User: The target is a HIT domain-containing protein from Actinomycetes: MTTLFSRIIAGELPGRFVWQDPEIVAFLSIAPLRPGHTLVVPRREVDRWTDADGALLARCFEVAQAIGQGVQRAWNAPRAGLVIAGFEVPHLHIHVAPVWDMSDFDFSKAKQEEDQSAMDEAAAKLRAALLELGYEQAGDFGPGV

The starting binder is an antibody Fv: VH: EVQLVESGGGLVQPGGSLRLSCAASGFDIDDHAIHWVRQAPGKGLEWVASIFTDDDSTSYADSVKGRFTISADTSKNTAYLQMNSLRAEDTAVYYCARFSYNDSIYWGQGTLVTVSS VL: DIQMTQSPSSLSASVGDRVTITCRASQSIYNLLAWYQQKPGKAPKLLIYSASSLASGVPSRFSGSRSGTDFTLTISSLQPEDFATYYCQQIYSDKITFGQGTKVEIK

Structure prediction before any mutation:
Amino acid sequence: MTTLFSRIIAGELPGRFVWQDPEIVAFLSIAPLRPGHTLVVPRREVDRWTDADGALLARCFEVAQAIGQGVQRAWNAPRAGLVIAGFEVPHLHIHVAPVWDMSDFDFSKAKQEEDQSAMDEAAAKLRAALLELGYEQAGDFGPGV
Amino acid sequence: EVQLVESGGGLVQPGGSLRLSCAASGFDIDDHAIHWVRQAPGKGLEWVASIFTDDDSTSYADSVKGRFTISADTSKNTAYLQMNSLRAEDTAVYYCARFSYNDSIYWGQGTLVTVSS
Amino acid sequence: DIQMTQSPSSLSASVGDRVTITCRASQSIYNLLAWYQQKPGKAPKLLIYSASSLASGVPSRFSGSRSGTDFTLTISSLQPEDFATYYCQQIYSDKITFGQGTKVEIK
Repeated sequence: MTTLFSRIIAGELPGRFVWQDPEIVAFLSIAPLRPGHTLVVPRREVDRWTDADGALLARCFEVAQAIGQGVQRAWNAPRAGLVIAGFEVPHLHIHVAPVWDMSDFDFSKAKQEEDQSAMDEAAAKLRAALLELGYEQAGDFGPGV
Repeated sequence: EVQLVESGGGLVQPGGSLRLSCAASGFDIDDHAIHWVRQAPGKGLEWVASIFTDDDSTSYADSVKGRFTISADTSKNTAYLQMNSLRAEDTAVYYCARFSYNDSIYWGQGTLVTVSS
Repeated sequence: DIQMTQSPSSLSASVGDRVTITCRASQSIYNLLAWYQQKPGKAPKLLIYSASSLASGVPSRFSGSRSGTDFTLTISSLQPEDFATYYCQQIYSDKITFGQGTKVEIK
């Protein structure tokens, strides 16, 4: 079964990537809780995080940590929030976002129709922060790369 | 230049089998999804099958599920459609294609499959 | 499966007419819709991607729009080379579907 995220990874559907390596990608949520809300996704299709092997989970969390550092730096946030829910897409994904209080974890508040230029700005901002932190996996994902 | 070239079409009797090929050039198929779409004479476009070669995941239209198998050989940069238990209603021009949300959309020229006694 | 209901199935028009073709998706597909033109014996040609973006080399008389799950292809001033069959396509679902087509004929 091909998931929405596998199709994004294959370039068939749009994604604003902020991280690529051989095992893990990360791209912005299209319905963000906050600007910079990122999904950390293994390339391999695994539905539930409780079914993933430990080495894959460790890699996912290493990348989630890097994204967390990036969103804190880019938005000067006091914390990076992390959630695994998994109800909408049957492909393991870790939500990472800059957060200021507990109400930032309320998915009913997610922006339903985020402006495309705001999404482009958030992606560029996060990529820049990740590169400043020394993460070369956040290289340019635009045309011609 | 990105190109997709279909081959393997022809005349086959009902219940027979045929394998179509889709040779890709100008890109690596292991970086993209490859789709088969068919068009019966005088009819509209019908998606048939897809393969996402990154993880080898596949999808099929209900009309062909269990009879058709899509596959890929990345060393030959080629996708295949194995068609078994063919029926008269499978008669169509078969296109392979690469789709995208942007303008990176490519179709082959099509190969005709005729299923007739 | 996502059904794409395209209308009309055919229309007759004169050179210079404004032509409108619609597709309705049975559920949200965001803007993940393409419009194609097809002439007999040829593969479909991309006109519009992402619901409203004009493909390279396509004349500006073609435009696309979206309102919720309703999508529209407009030809502002029909030309002789525009007599063809038009299809919408959604790619949101891994089970890709097309509209049934609209044949645009000379009046």

Where does it sit?

Model: Mainly on the target's N-terminal helix and adjoining loops. H: and L: mark the binder's heavy and light chains, target residues have no prefix, and numbering is sequential along each chain. H:F52 lies against T2, R7, A10 and E12, H:H35 hydrogen-bonds to E12, H:Y101 and L:L32 cover L13 and P14, and the CDR-L3 backbone hydrogen-bonds to R7. All structures and binding outcomes here are computed, not measured.

User: What does the first round, H:S57N, do?

Model: Computed binding goes up, making this the incumbent, the best design so far and the base for further mutations. Both serine and asparagine rest against T2 from CDR-H2. Nearby, H:D55 is no longer close to E45, so relief of charge repulsion may contribute.

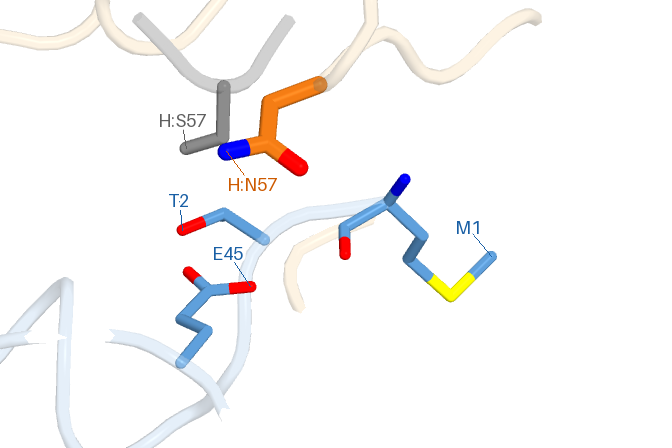
H:S57N is shown near M1, T2 and E45, with the old side chain gray, the new one orange and target residues blue. These views use one predicted model apiece and draw its polar contacts as dashes; the discussion ignores those that don't recur across predictions.

User: And H:N57K?

Model: It is expected to be a weaker binder, so asparagine stays. Lysine keeps the T2 contact and forms a salt bridge with E45, but H:D55 is again close to that glutamate. The repulsion, or the cost of confining a long side chain, may outweigh the bridge.

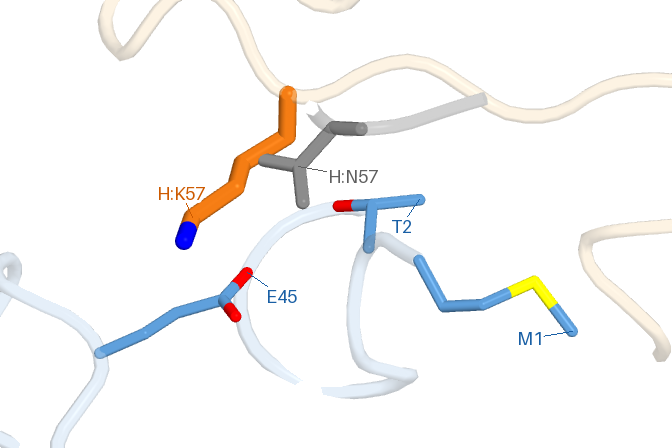
H:N57K is shown with M1, T2 and E45.

User: What about H:D31K in CDR-H1?

Model: Computed binding is about the same, and the mutation is not kept. Either residue only grazes A10, which may be why reversing the charge matters little. New hydrogen bonds from H:H32 to the A10 backbone and H:Y101 to the G144 backbone bring no evident benefit.

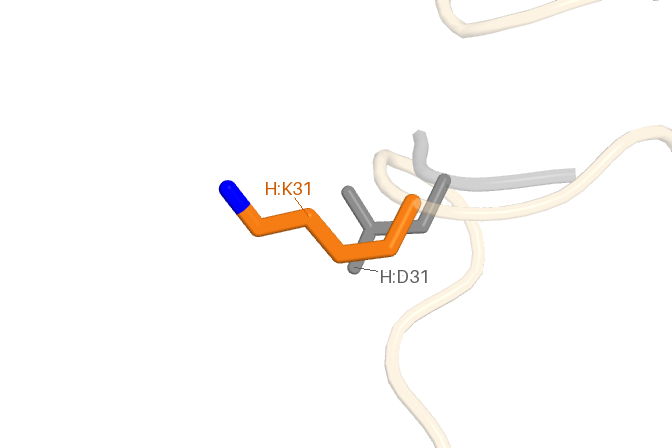
H:D31K is shown with no target residue close enough to draw.

User: How does H:F52L + H:F99L + H:Y101R + L:I91R fare?

Model: It is predicted to bind far worse, and the incumbent stands. Beforehand, H:F52 contacts T2, S6 and A10, H:F99 brushes E12, and H:Y101 and L:I91 both lie against L13. The variant cannot be placed reliably, so its contacts are unknown. Arginines beside a nonpolar leucine are a plausible problem, but no mutation is isolated.

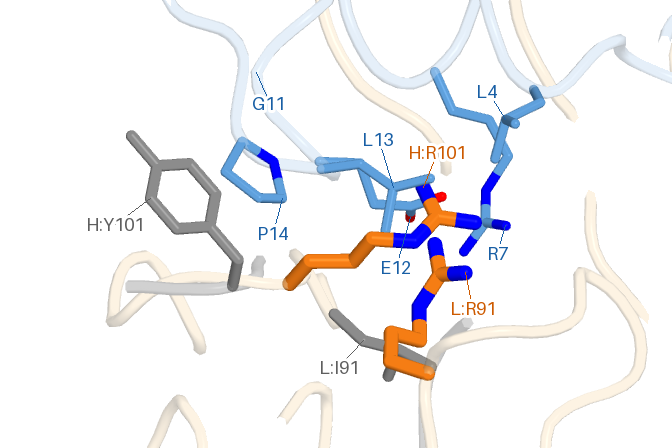
H:Y101R + L:I91R is overlaid on the incumbent's pose near R7, E12, L13 and P14.

User: And H:S59D + H:Y101K + L:Y30D + L:I91S?

Model: Computed binding goes down sharply, so these are dropped. In the incumbent, H:S59 skims M1, L:Y30 meets I30 and E113, and the other two flank L13. No dependable pose emerges for the variant. Charged or polar replacements around L13, or an acid near E113, could be responsible.

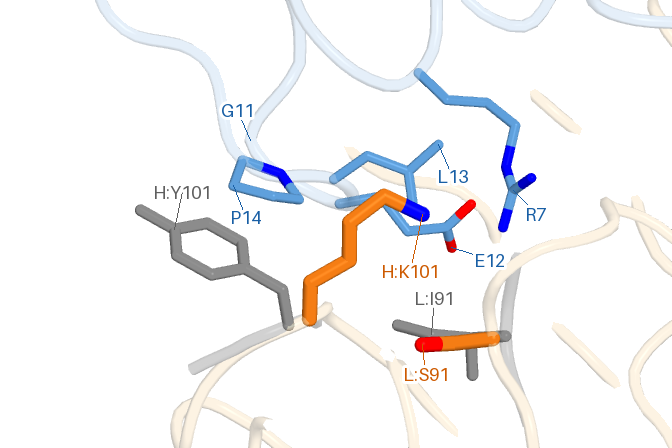
H:Y101K + L:I91S is overlaid on the incumbent's pose near R7, E12, L13 and P14.

User: What happens with H:F52M + H:N57V + L:I91R + L:Y92F?

Model: This is expected to be a much weaker binder and is set aside. The original heavy-chain pair covers T2, S6 and A10, while the light-chain pair holds R7 through backbone hydrogen bonds. The new arrangement is too uncertain to read. Arginine near R7 might be repelled, though any of the mutations could contribute.

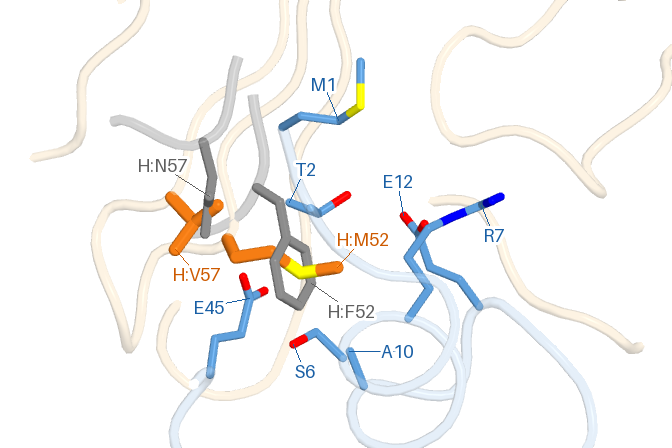
H:F52M + H:N57V is shown with T2, S6, A10 and E45.

User: What does L:Y30L do alone?

Model: It is predicted to be harmless but no improvement, so tyrosine remains. Leucine at this CDR-L1 position keeps the E113 contact and gives up I30, suggesting that the ring's contact with I30 is dispensable.

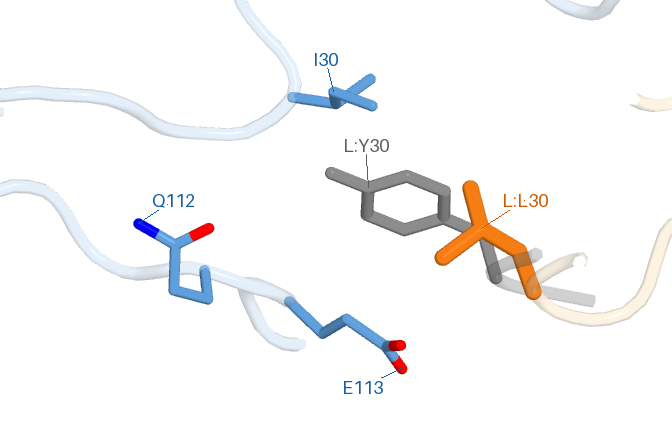
L:Y30L is shown with I30, Q112 and E113.

User: And L:I91F in CDR-L3?

Model: The variant is predicted to bind worse, and isoleucine stays. Phenylalanine preserves the backbone bond to R7 and the L13 contact, and also reaches E12. The contacts do not explain the decline, though a bulky ring might crowd that glutamate.

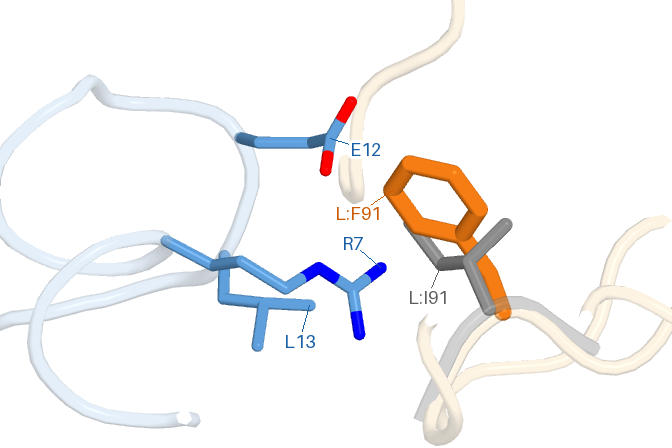
L:I91F is shown with R7, E12 and L13.

User: What about H:A33V in CDR-H1?

Model: It is predicted to be helpful and joins the incumbent. Alanine hardly reaches E12, whereas valine sits against it, probably filling a small gap with its extra methyl groups. In CDR-H2, the backbone also gains hydrogen bonds from H:D56 to M1 and H:N57 to T2.

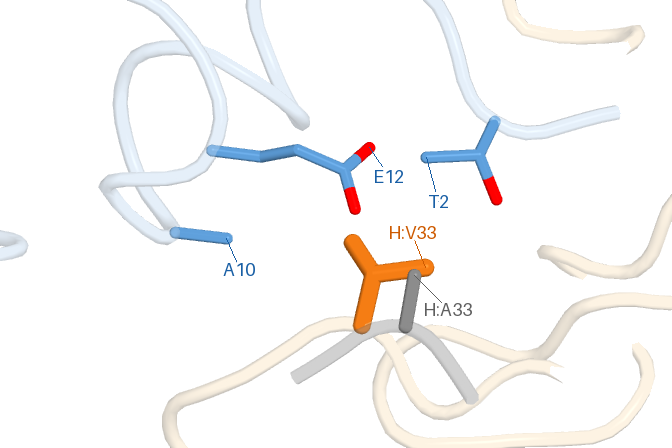
H:A33V is shown with T2, A10 and E12.

User: How does H:Y101W in CDR-H3 fare?

Model: Computed binding goes up, and tryptophan is carried forward. Like tyrosine, it pairs backbone to backbone with E12 and covers L13 and P14, but its broader ring may cover that nonpolar patch better. Elsewhere, L:Y30 trades E113 for packing and a hydrogen bond with Q112, and framework residue L:R66 loses its salt bridge to E113.

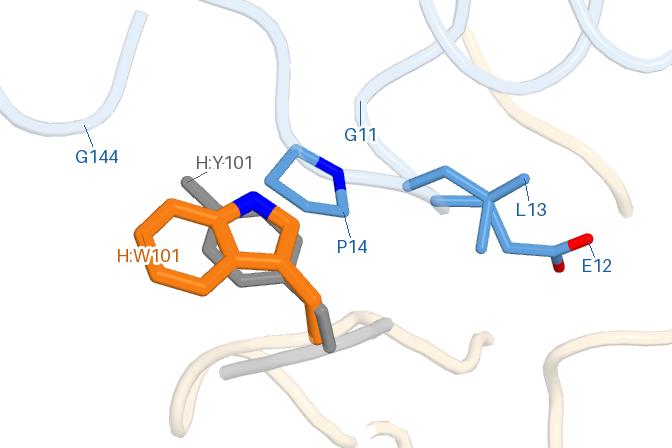
H:Y101W is shown with E12, L13, P14 and G144.

User: And L:I91T?

Model: This mutation is predicted to be harmful, so the incumbent holds. The backbone bond to R7 survives, and H:W101 gains packing against E12. L:Y30 returns from Q112 to E113, and the L:R66 salt bridge reappears. These shifts give no clear cause, but a smaller, polar side chain may be a poorer neighbor for L13.

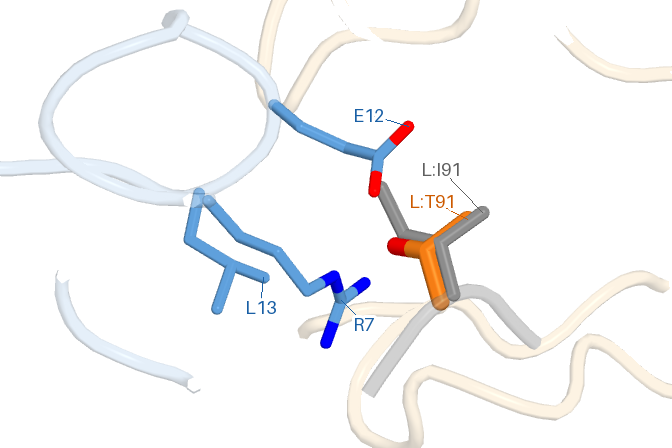
L:I91T is shown with R7, E12 and L13.

User: What does H:W101D do?

Model: Computed binding goes down, and tryptophan stays. Aspartate retains the E12 backbone bond and the P14 contact but loses L13, while H:S100 loses its bond to the G11 backbone. Although light-chain contacts also shift, the likely lesson is that a short, charged side chain cannot cover this nonpolar patch.

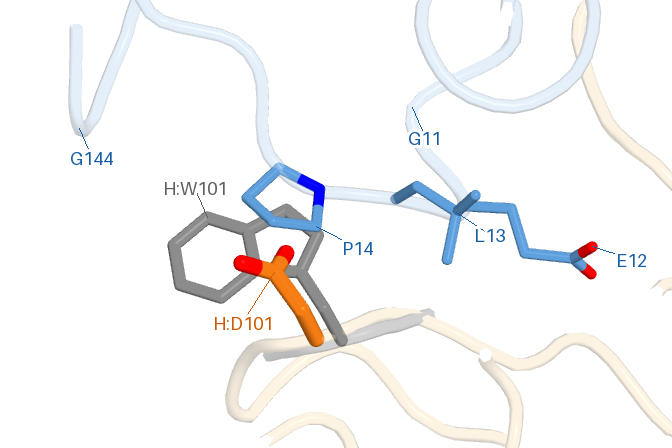
H:W101D is shown with G11, E12, L13 and P14.

User: What about H:T58N in CDR-H2?

Model: Predicted binding is essentially unchanged, so threonine remains. Both residues bond to M1 backbone to backbone, which probably makes the side chain less important. An added hydrogen bond from H:N57 to E45 makes no clear difference.

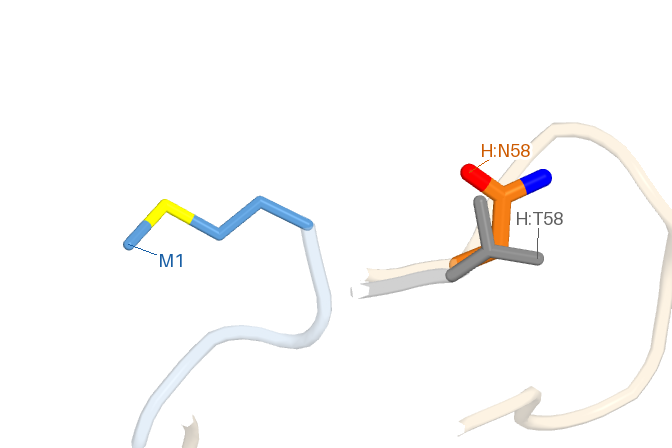
H:T58N is shown with M1.

User: And L:S93T in CDR-L3?

Model: Computed binding holds about level, and this round leaves the incumbent in place. Serine and threonine are both small hydroxyl-bearing residues, and here each makes only glancing contact with R7.

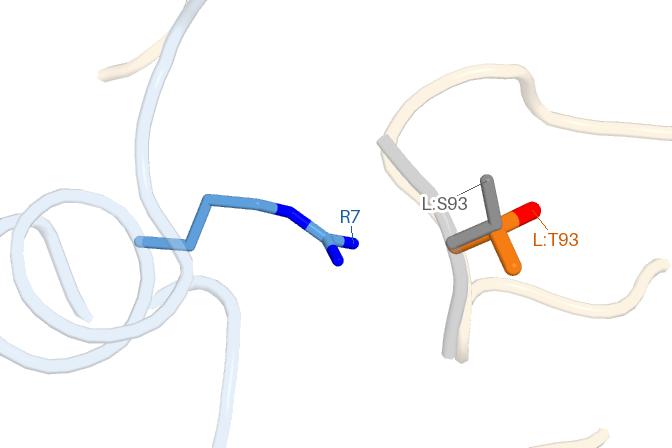
L:S93T is shown with R7.

User: How does H:N57H fare?

Model: It is predicted to bind worse, so asparagine is retained. In place of the backbone bond to T2, histidine lies against M1, T2 and E45 and hydrogen-bonds to E45 and the M1 backbone. However, the bonds from H:D56 to M1, H:H32 to A10 and L:Y30 to Q112 disappear, even as the light chain regains I30 and E113. The larger side chain may win its contacts by disturbing the surrounding fit.

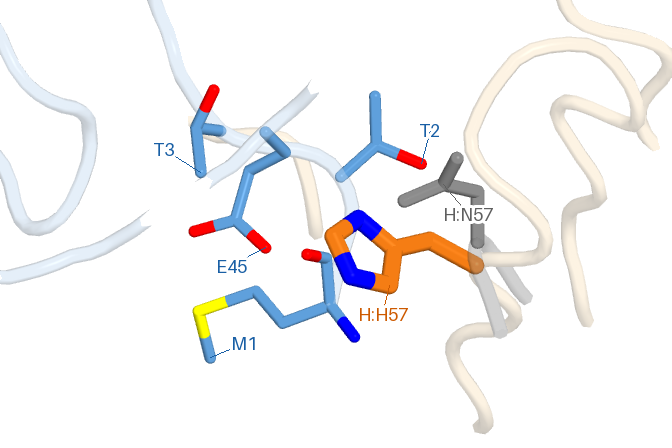
H:N57H is shown with M1, T2, T3 and E45.

User: What happens with H:D31T + H:F52L + L:Y30M + L:L32G?

Model: The combination is predicted to be harmful and is not adopted. H:T31 still only grazes A10, and H:L52 keeps the contacts with T2, S6 and A10. L:M30 exchanges Q112 for I30 and E113, and H:H32 loses its bond to A10. Glycine removes the side chain with which L:L32 covers L13 and P14, a plausible cause that this round does not isolate.

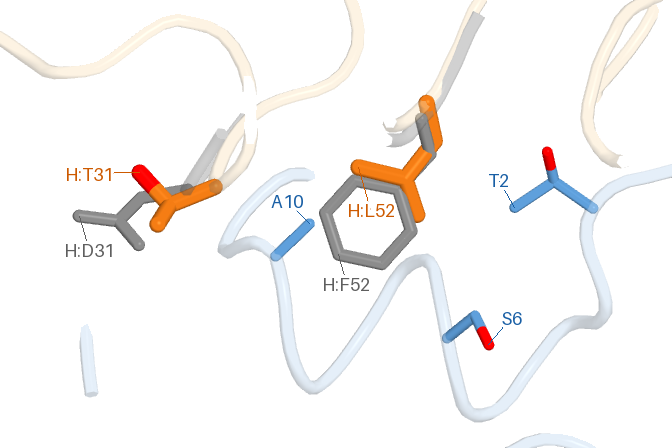
H:F52L + H:D31T is shown with T2, S6 and A10.

User: And H:H32K + H:F52L + L:D94L + L:K95P?

Model: This is expected to be a stronger binder and becomes the incumbent. Where L:D94 touches only R7, leucine spans M1, T2 and R7. Neither L:K95 nor its replacement has a lasting target contact, though proline may stiffen CDR-L3. H:K32 gives up histidine's bond to the A10 backbone, and H:L52 keeps T2 and S6 but loses A10.

H:N57 gains hydrogen bonds to T2 and E45, and H:S59 to the T2 backbone, while those from H:D56 to M1, H:S100 to G11 and L:Y30 to Q112 go. A closer fit around the target's N-terminus may explain the gain, but the credit belongs to the whole set.

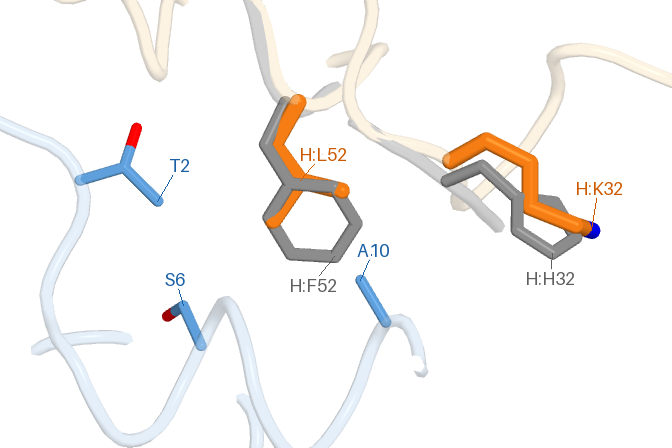
H:F52L + H:H32K is shown with T2, S6 and A10.

User: Which design is best overall?

Model: The one carrying H:H32K + H:A33V + H:F52L + H:S57N + H:Y101W + L:D94L + L:K95P. It is predicted to bind far better than the start, with a confidently modelled interface.

Its sequence is: VH: EVQLVESGGGLVQPGGSLRLSCAASGFDIDDKVIHWVRQAPGKGLEWVASILTDDDNTSYADSVKGRFTISADTSKNTAYLQMNSLRAEDTAVYYCARFSWNDSIYWGQGTLVTVSS VL: DIQMTQSPSSLSASVGDRVTITCRASQSIYNLLAWYQQKPGKAPKLLIYSASSLASGVPSRFSGSRSGTDFTLTISSLQPEDFATYYCQQIYSLPITFGQGTKVEIK

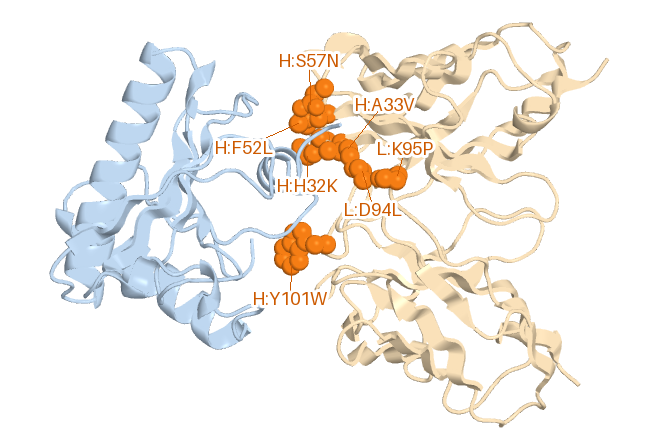
The whole final complex shows the target in pale blue, the binder in pale orange and side chains that differ from the start as orange spheres.

User: What does this target want from a binder?

Model: The predictions favor nonpolar cover for L13 and P14: a large aromatic at H:101, isoleucine at L:91 and probably leucine at L:32. Around E12 they favor valine at H:33, alongside hydrogen bonds from H:H35 and the H:101 backbone. R7 is held by the backbones of L:I91 and L:Y92. Near M1 and T2, they favor a compact, polar asparagine at H:57, while the leucines at H:52 and L:94 have support only in combination.

They argue against aspartate at H:101, phenylalanine or threonine at L:91, lysine or histidine at H:57, and combinations that put charge beside L13. The single substitutions tried at H:31, H:58, L:30 and L:93 change little. Extra contacts, even a salt bridge, do not by themselves raise computed binding.